Q: The target is a bacterial ester cyclase, with this sequence: MTGERNKQIVARFYEQAINDRDLEAVDRYLSEGFVHNGEPRGRAGQRAAIALFLDAFPDLGHTIAFSLAEDDLVAARQGWEGTHAGSFLGVAPTGKRVSFTSTAVLRIEAGQIAEVWDEADMLSVLAQVGALKLGGGSGGKA

The starting design is a 66-residue minibinder: MTPELKYEIILILAQNLHKIPPRYIDHDDYMEALDFMEDLYEKNKDNFTDAQKERLEAIFEALRRQ

Predicted starting complex, target first:
């Protein structure tokens, strides 16, 4: 019951903030002192992070493949997709579609997301837009 | 982009590179990815704390020894 509520909080945050492009979701779902990977980011910092990705990928979409909950934690396996239509990490827009994944563990406190530990495949994004090469694009050939 | 976000993105990229098994990336591509990260670091490091710089430089040194 508490776990299902916590999973819904996480899912609603990403749906509103990313898929609906509603950055006010940051104020609704994140605690004021929000921490990302051990760094105090706050609401303003998270809003800036989301804006950075939406500027680079204006059609960015998010899905949750599955989630698990225990106590005050939610673990989520996430998918992302979008078109590289703005500057990203100094790379000029290429028009290429990207698809990548992340895994996050989120801690819920007083009905809000207080902290996230996030691992995302960002190097793959750079490879997909052509800024880097990663092993010729075919795993397991050895 | 805030200094904190830049620092965190560089950390994520370094973690991504570290996790690629050697058989899936040749040495030149590995070094090119590492050079990209170090260039991004160098362009932004004046905005990082001393602790953040020390951590990233140690990580880059370790990745170059692989």
């Amino acid at each position: 019951m508490t776990g299902e509520r916590n999973k819904q909080i996480v899912a609603r945050f990403y749906e509103q903030a990313i898929n609906d492009r509603d950055l006010e979701a940051v104020d609704r779902y994140l605690s004021e002192g929000f921490v990302h990977n051990g760094e105090p980011r706050g609401r303003a910092g998270q809003r800036a992070a989301i804006a950075l990705f939406l500027d680079a990928f204006p059609d960015l979409g998010h899905t949750i493949a599955f989630s698990l909950a225990e106590d005050d934690l939610v673990a989520a396996r996430q998918g992302w997709e979008g078109t590289h239509a703005g500057s990203f990490l100094g790379v000029a827009p290429t028009g290429k579609r990207v698809s990548f994944t992340s895994t996050a563990v989120l801690r819920i406190e007083a009905g809000q997301i207080a902290e996230v530990w996030d691992e995302a495949d960002m190097l793959s994004v750079l490879a997909q837009v052509g800024a880097l090469k990663l092993g010729g694009g075919s795993g397991g050939k050895a | 982009m805030t200094p904190e976000l830049k620092y965190e993105i560089i950390l994520i990229l370094a973690q991504n590179l570290h996790k690629i098994p050697p058989r899936y990336i040749d040495h030149d591509d590995y070094m090119e990815a590492l050079d990209f990260m170090e260039d991004l670091y160098e362009k932004n490091k004046d905005n990082f704390t001393d602790a953040q710089k020390e951590r990233l430089e140690a990580i880059f040194e370790a990745l170059r020894r692989q």

Where do they meet?

A: The structures and outcomes here are all computed, and no experiment backs them. The binder's first helix lies across a hydrophobic patch on the target that includes Ala49, Leu52, Leu89, Met122, Leu123 and Leu126, with His36, Glu39, Arg41 and Glu119 offering polar contacts. The following loop and second helix reach the target's Leu132 to Leu134. Mutations are always in the binder, and each variant is compared with the baseline, the best design so far.

Q: What happens with Glu8 to Arg plus Glu32 to Asp? Glu8 hydrogen-bonds to the target's His36, lies against Glu39 and forms a salt bridge with Arg41. Glu32 only grazes Leu132 and Lys133.

A: The pair is predicted to impair binding severely, and no reliable pose emerges. Placing a positive charge beside Arg41 is the likely problem, though Asp32 may contribute.

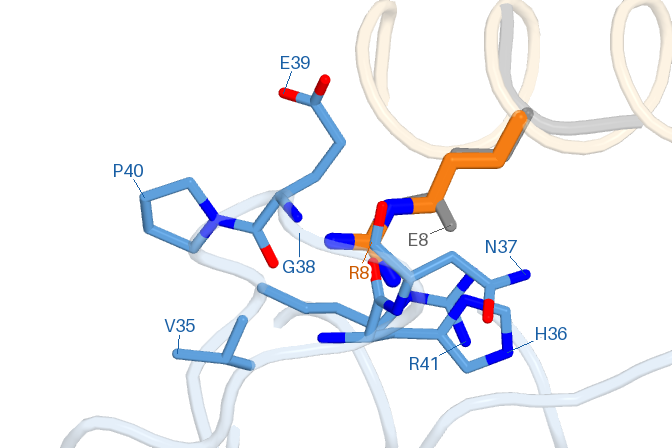
Glu8 to Arg, overlaid on the baseline pose near the target's His36, Glu39 and Arg41, with the old side chain gray, the new one orange and target residues blue. These views use one predicted model apiece and draw its polar contacts as dashes; a bond that most other predictions lack is treated as absent in the text.

Q: And Leu17 to Asp with Tyr24 to Lys? Leu17 rests on the target's Leu123, while Tyr24, in the loop, brushes Leu134, Gly135 and Gly139.

A: This is computed to be highly unfavorable, leaving the binder's placement uncertain. A carboxylate is costly to bury against leucine, which makes Asp17 the stronger suspect.

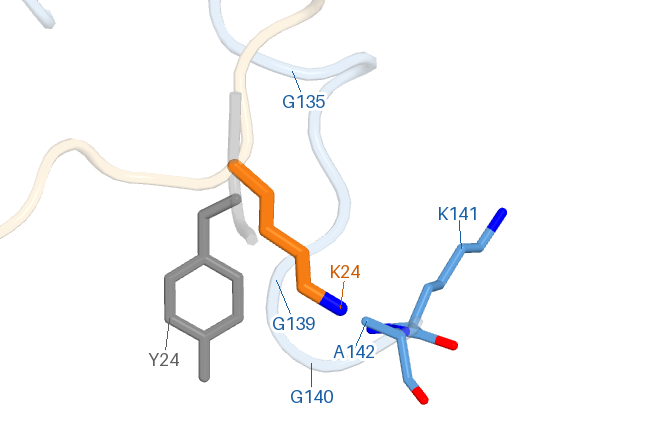
Tyr24 to Lys, overlaid on the baseline pose near the target's Gly135 and Gly139.

Q: Leu5 sits against the target's Ala49 and Leu52, and Ile9 against Leu89. What about Leu5 to His and Ile9 to Val?

A: Binding is predicted to be greatly impaired, with no dependable pose. One side chain becomes more polar and the other smaller, probably weakening the hydrophobic face of the first helix.

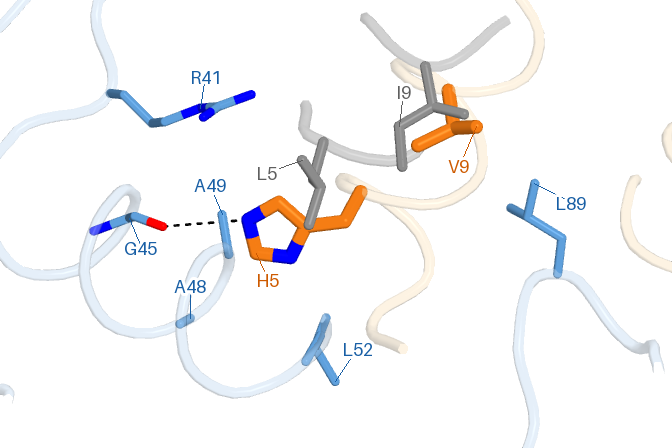
Leu5 to His and Ile9 to Val, with the target's Ala49, Leu52 and Leu89.

Q: Suppose Glu8 to Arg, at the His36 and Arg41 contact, comes with Ala33 to Tyr. Ala33, in the second helix, touches the target's Leu132.

A: That is computed to be very unfavorable, and the binder finds no convincing position. Besides the charge reversal, tyrosine may be too bulky for the space alanine occupies.

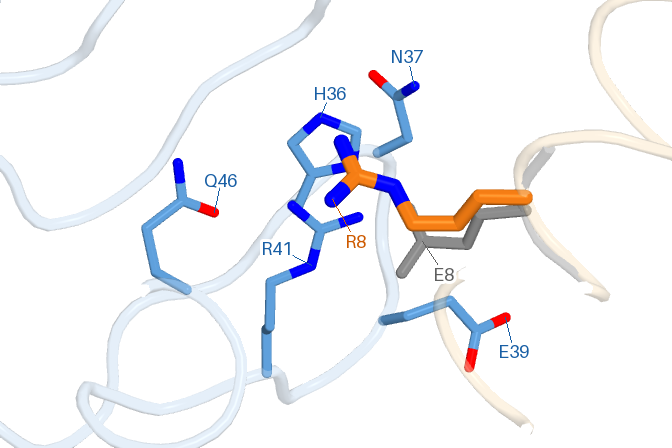
Glu8 to Arg, overlaid on the baseline pose beside the target's His36, Glu39 and Arg41.

Q: How about Met1 to Ile and Lys19 to Tyr? Met1 touches the target's Leu52, and Lys19 forms a salt bridge with Glu119.

A: Predicted binding is essentially unchanged, so the baseline stays. Ile1 keeps the Leu52 contact, while Tyr19 has no lasting partner. The salt bridge seems dispensable, perhaps because water competes for it.

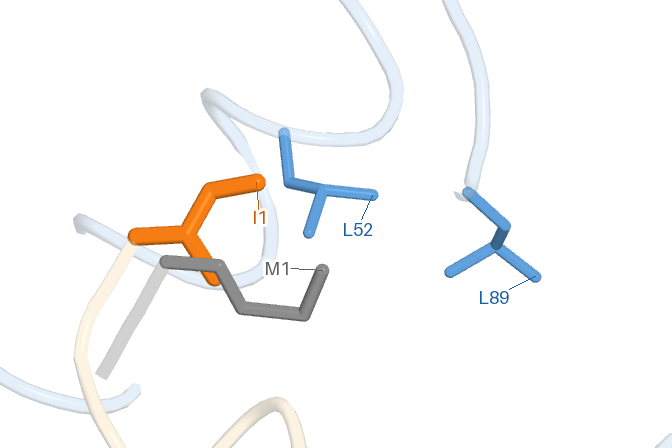
Met1 to Ile, with the target's Leu52 and Leu89.

Q: What of Glu8 to Asp with Asn16 to Gln? Glu8 engages the target's His36, Glu39 and Arg41, and Asn16 hydrogen-bonds to the backbone of Ala120, Met122 and Leu123.

A: Together they are predicted to impair binding. Asp8 keeps the salt bridge but loses His36 and Glu39, apparently for lack of reach. Gln16 preserves the backbone bonds, although its extra length may explain why the binder's Leu17 leaves Leu123.

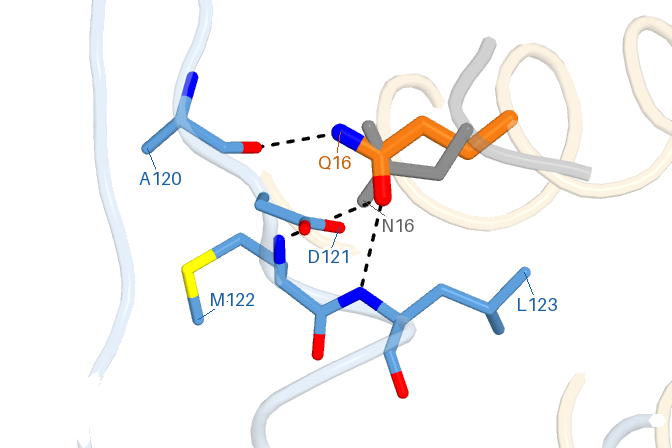
Asn16 to Gln, with the target's Ala120, Asp121, Met122 and Leu123.

Q: Tyr24 skims the target's Leu134, Gly135 and Gly139, and Met37, in the second helix, contacts Leu123. What do Tyr24 to Asp and Met37 to Ile do?

A: They are predicted to improve binding, and this variant becomes the baseline. Asp24 only brushes Gly135 and Gly136, and Ile37 hardly reaches Leu123, so the contacts do not explain the gain.

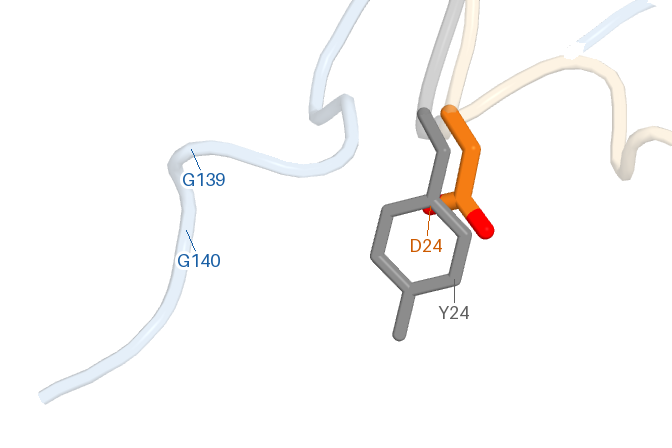
Tyr24 to Asp, with the target's Gly139 and Gly140.

Q: Now take Ile9 to Phe with Asn47 to Gly. Ile9 currently touches the target's Leu89 and Met122, while Asn47, at the end of the second helix, has no stable target contact.

A: The combination is computed to be favorable, and both mutations are carried forward. Phe9 keeps Leu89 and trades Met122 for Leu52 and Phe53, while Gly47 stays clear of the target. The ring plausibly fills this hydrophobic space better, though its effect is not isolated.

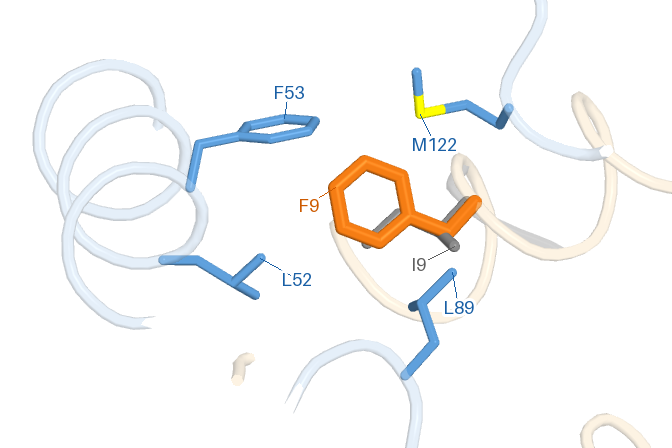
Ile9 to Phe, among the target's Leu52, Phe53, Leu89 and Met122.

Q: What about Ile12 to Leu and Leu13 to Lys? Both original residues lie against the target's Met122, and Leu13 also meets Leu123 and Leu126.

A: These are predicted to impair binding drastically, and no trustworthy pose remains. Lys13 would bring a charge into the middle of the hydrophobic patch, a likelier cause than the conservative swap beside it.

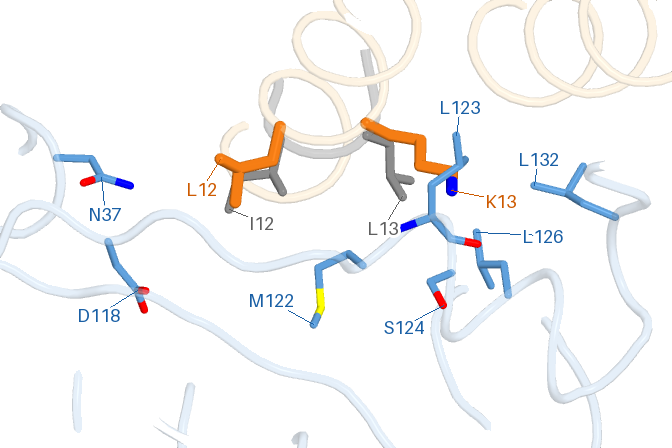
Leu13 to Lys and Ile12 to Leu, overlaid on the baseline pose near the target's Met122, Leu123 and Leu126.

Q: And Phe48 to Met with Lys53 to Arg? These binder residues, in a loop and the third helix, make no persistent target contact.

A: The pair is computed to be neutral and is not kept. Neither new side chain engages the target, and although the binder's Met1 picks up Leu89, that brings no evident benefit.

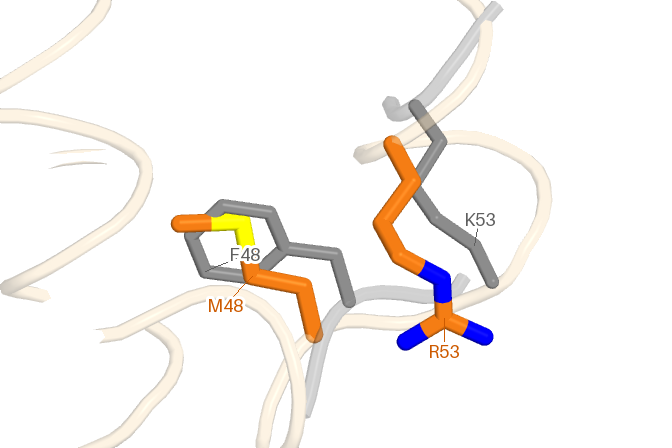
Phe48 to Met and Lys53 to Arg, with no target residue close enough to draw.

Q: Leu5 now rests on the target's Ala48 and Ala49, and Glu8 still meets His36, Glu39 and Arg41. How do Leu5 to Phe and Glu8 to Arg fare?

A: They are computed to be strongly unfavorable. Arg8 forms a salt bridge with Glu39 but gives up His36 and Arg41, and the binder's Glu4 ends up near the like-charged Glu39. Phe5 touches Ala49 and Leu52, possibly crowding out Phe9, which loses Leu52.

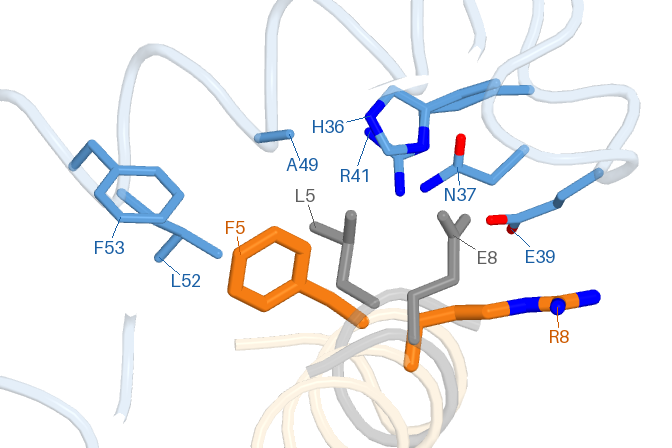
Leu5 to Phe and Glu8 to Arg, with the target's His36, Glu39, Arg41, Ala49 and Leu52.

Q: What follows from Asn16 to Asp and Ile25 to Val? Asn16 bonds to the target's backbone at Ala120, Met122 and Leu123, and Ile25, in the loop, leans on Leu134.

A: Binding is predicted to be badly impaired. Asp16 keeps only the Met122 hydrogen bond and sits near the negative Asp121. Unlike an amide, its carboxylate cannot donate hydrogen bonds, which probably matters here. The shorter Val25 scarcely reaches Leu134.

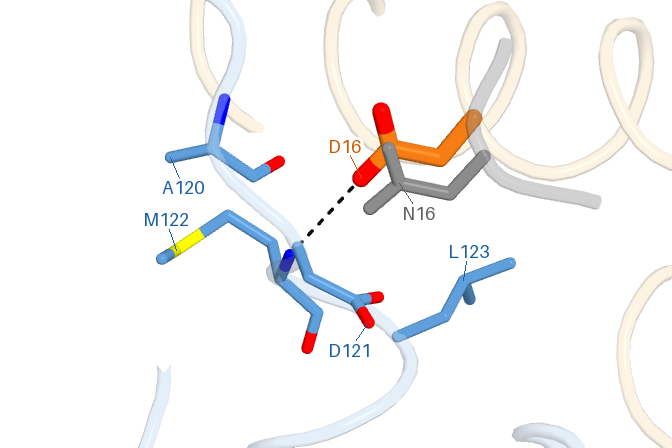
Asn16 to Asp, with the target's Ala120, Asp121, Met122 and Leu123.

Q: Consider Leu5 to Met and Leu17 to Asn. Leu5 covers the target's Ala48 and Ala49, and Leu17 touches Leu123.

A: This variant is computed to be highly unfavorable and has no reliable pose. Both polar replacements for Leu17 accompany large predicted losses, suggesting that Leu123 needs a hydrophobic partner, though flexible Met5 could share the blame.

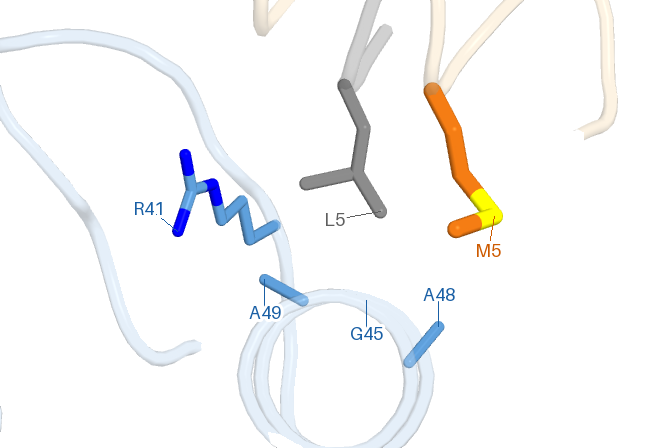
Leu5 to Met, with the target's Gly45, Ala48 and Ala49.

Q: What about Glu8 to Ile and Asp26 to Glu? Glu8 has its polar contacts with the target's His36 and Arg41, while Asp26 grazes Gly135.

A: The mutations are predicted to impair binding sharply. Ile8 can form neither a hydrogen bond nor a salt bridge, the probable main cost, and merely brushes Arg41. Glu26 has no stable partner, and the binder's Ile25 loses Leu134.

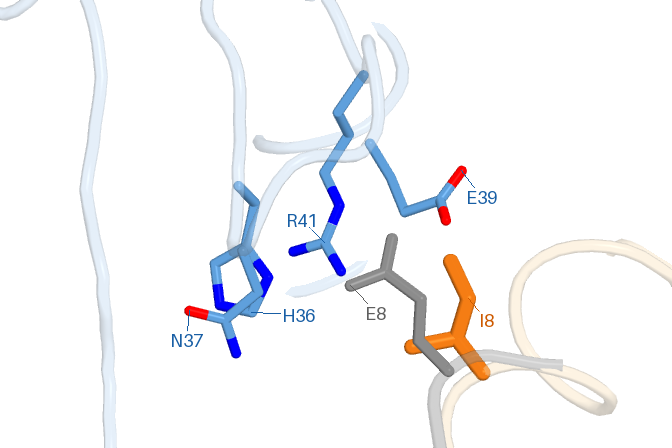
Glu8 to Ile, with the target's His36, Glu39 and Arg41.

Q: And Lys6 to Ala with Ile12 to Thr? Both are in the first helix, where Lys6 has no regular target contact and Ile12 meets Met122.

A: This pair is predicted to improve binding and joins the baseline. Thr12 keeps Met122, Ala6 stays out of the interface, and the binder's Met1 gains Leu89. Alanine may steady the helix, or the smaller threonine may let it seat better, but the contacts do not settle the cause.

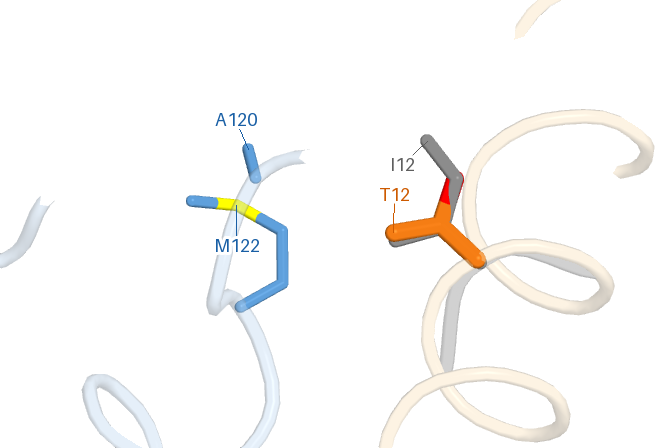
Ile12 to Thr, with the target's Ala120 and Met122.

Q: How do Asn16 to Lys and Ile20 to Tyr compare? Asn16 holds the target's backbone from Ala120 to Leu123, and Ile20, in the loop, lightly touches Leu123 and Leu134.

A: They are computed to be unfavorable. Tyr20 settles against Leu134 and Gly135, but Lys16 loses the backbone bonds and only touches Leu123. The binder's Thr12, Leu17 and Lys19 also lose their partners, suggesting that the helix shifts.

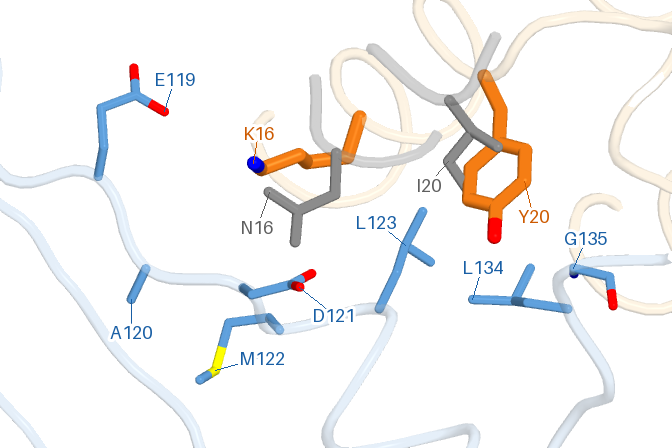
Asn16 to Lys and Ile20 to Tyr, with the target's Glu119 to Leu123, Leu134 and Gly135.

Q: Leu13 nestles among the target's Met122, Leu123 and Leu126, and Ala33 touches Leu132. What happens with Leu13 to Val and Ala33 to Leu?

A: The result is computed to be very unfavorable. Val13 hardly reaches its partners, while Leu33 adds Leu123. The binder's Phe9, Ile20 and Asp29 gain contacts, but Asn16 loses its bond to Ala120, Leu17 leaves Leu123 and Phe36 leaves Val91. Peripheral gains apparently cannot offset a poorly filled center.

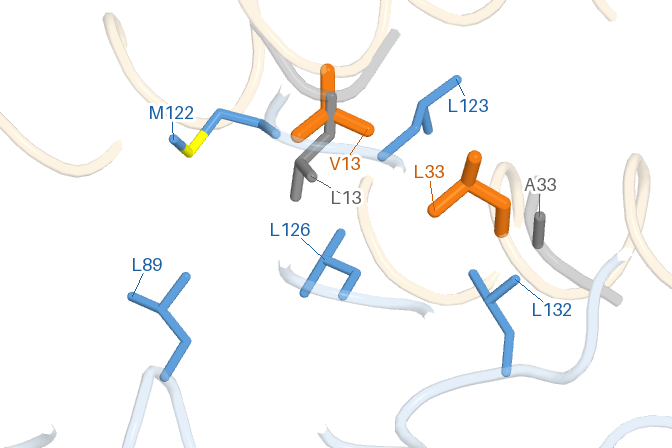
Leu13 to Val and Ala33 to Leu, with the target's Met122, Leu123, Leu126 and Leu132.

Q: What about Glu8 to His and Glu32 to Arg? Glu8 bonds to the target's His36 and Arg41, while Glu32 just brushes Leu132.

A: These are predicted to impair binding. His8 touches His36 without the hydrogen bond or salt bridge, and Arg32 remains marginal, so the missing carboxylate at position 8 is the likelier cause.

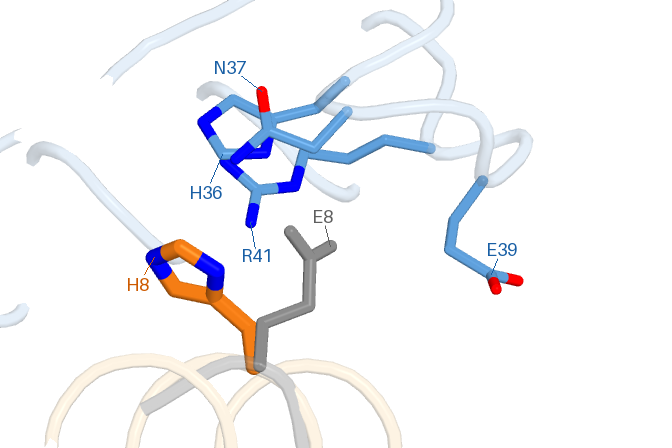
Glu8 to His, with the target's His36, Glu39 and Arg41.

Q: And Lys19 to Arg with Asp29 to Glu? Lys19 pairs with the target's Glu119, and Asp29, in the second helix, lies against Lys133.

A: Predicted binding stays about level, so the baseline stands. Arg19 retains the salt bridge, and Glu29 adds Leu134 and a hydrogen bond to Gly135's backbone. Extra contacts with this glycine-rich, probably flexible tail seem to count for little.

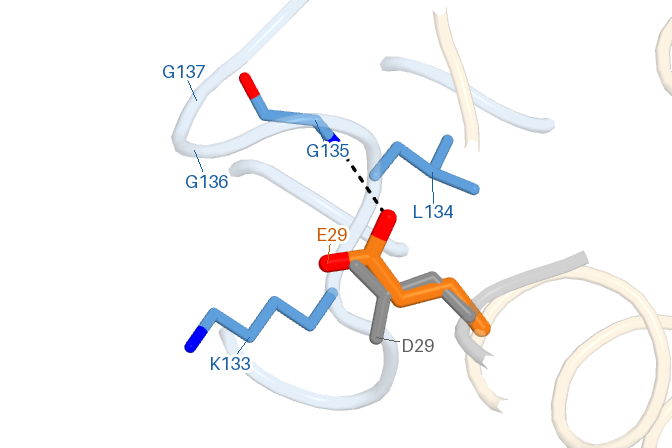
Asp29 to Glu, with the target's Lys133, Leu134 and Gly135.

Q: Which design is best overall?

A: The baseline carrying Lys6 to Ala, Ile9 to Phe, Ile12 to Thr, Tyr24 to Asp, Met37 to Ile and Asn47 to Gly. It is predicted to bind far better than the start, with a confidently modelled interface.

Its sequence is: MTPELAYEFILTLAQNLHKIPPRDIDHDDYMEALDFIEDLYEKNKDGFTDAQKERLEAIFEALRRQ

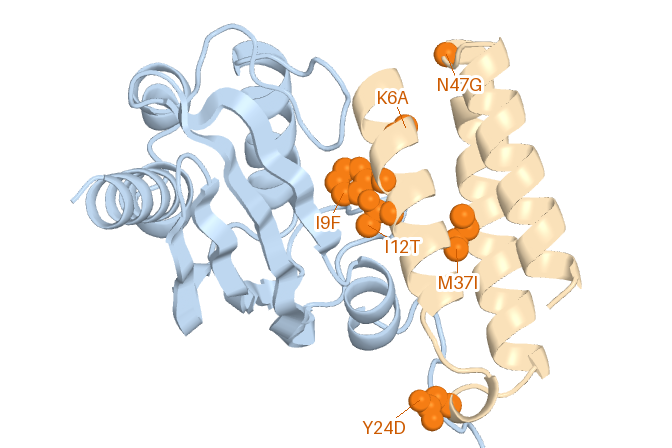
The final complex, with the target pale blue, the binder pale orange and side chains that differ from the start as orange spheres.

Q: What does this target want from a binder?

A: The predictions favor a hydrophobic helix face with precisely placed polar anchors, although mutations come in pairs, so individual roles are inferred. On the binder, that means leucine at 5 against the target's Ala48 and Ala49, phenylalanine at 9 against Leu52, Phe53 and Leu89, and leucines at 13 and 17 over the patch around Leu123. Threonine suffices at 12, while Ile25, Ala33 and Phe36 cover the target's Leu126, Leu132 and Leu134.

The favored anchors are glutamate at 8, long enough to reach both His36 and Arg41, and asparagine at 16, whose neutral amide meets the backbone of Ala120, Met122 and Leu123. Positions 1, 19 and 29 appear more tolerant. The predictions argue against replacing either anchor, putting polar side chains at 5, 13 or 17, and shrinking 13 or enlarging 33.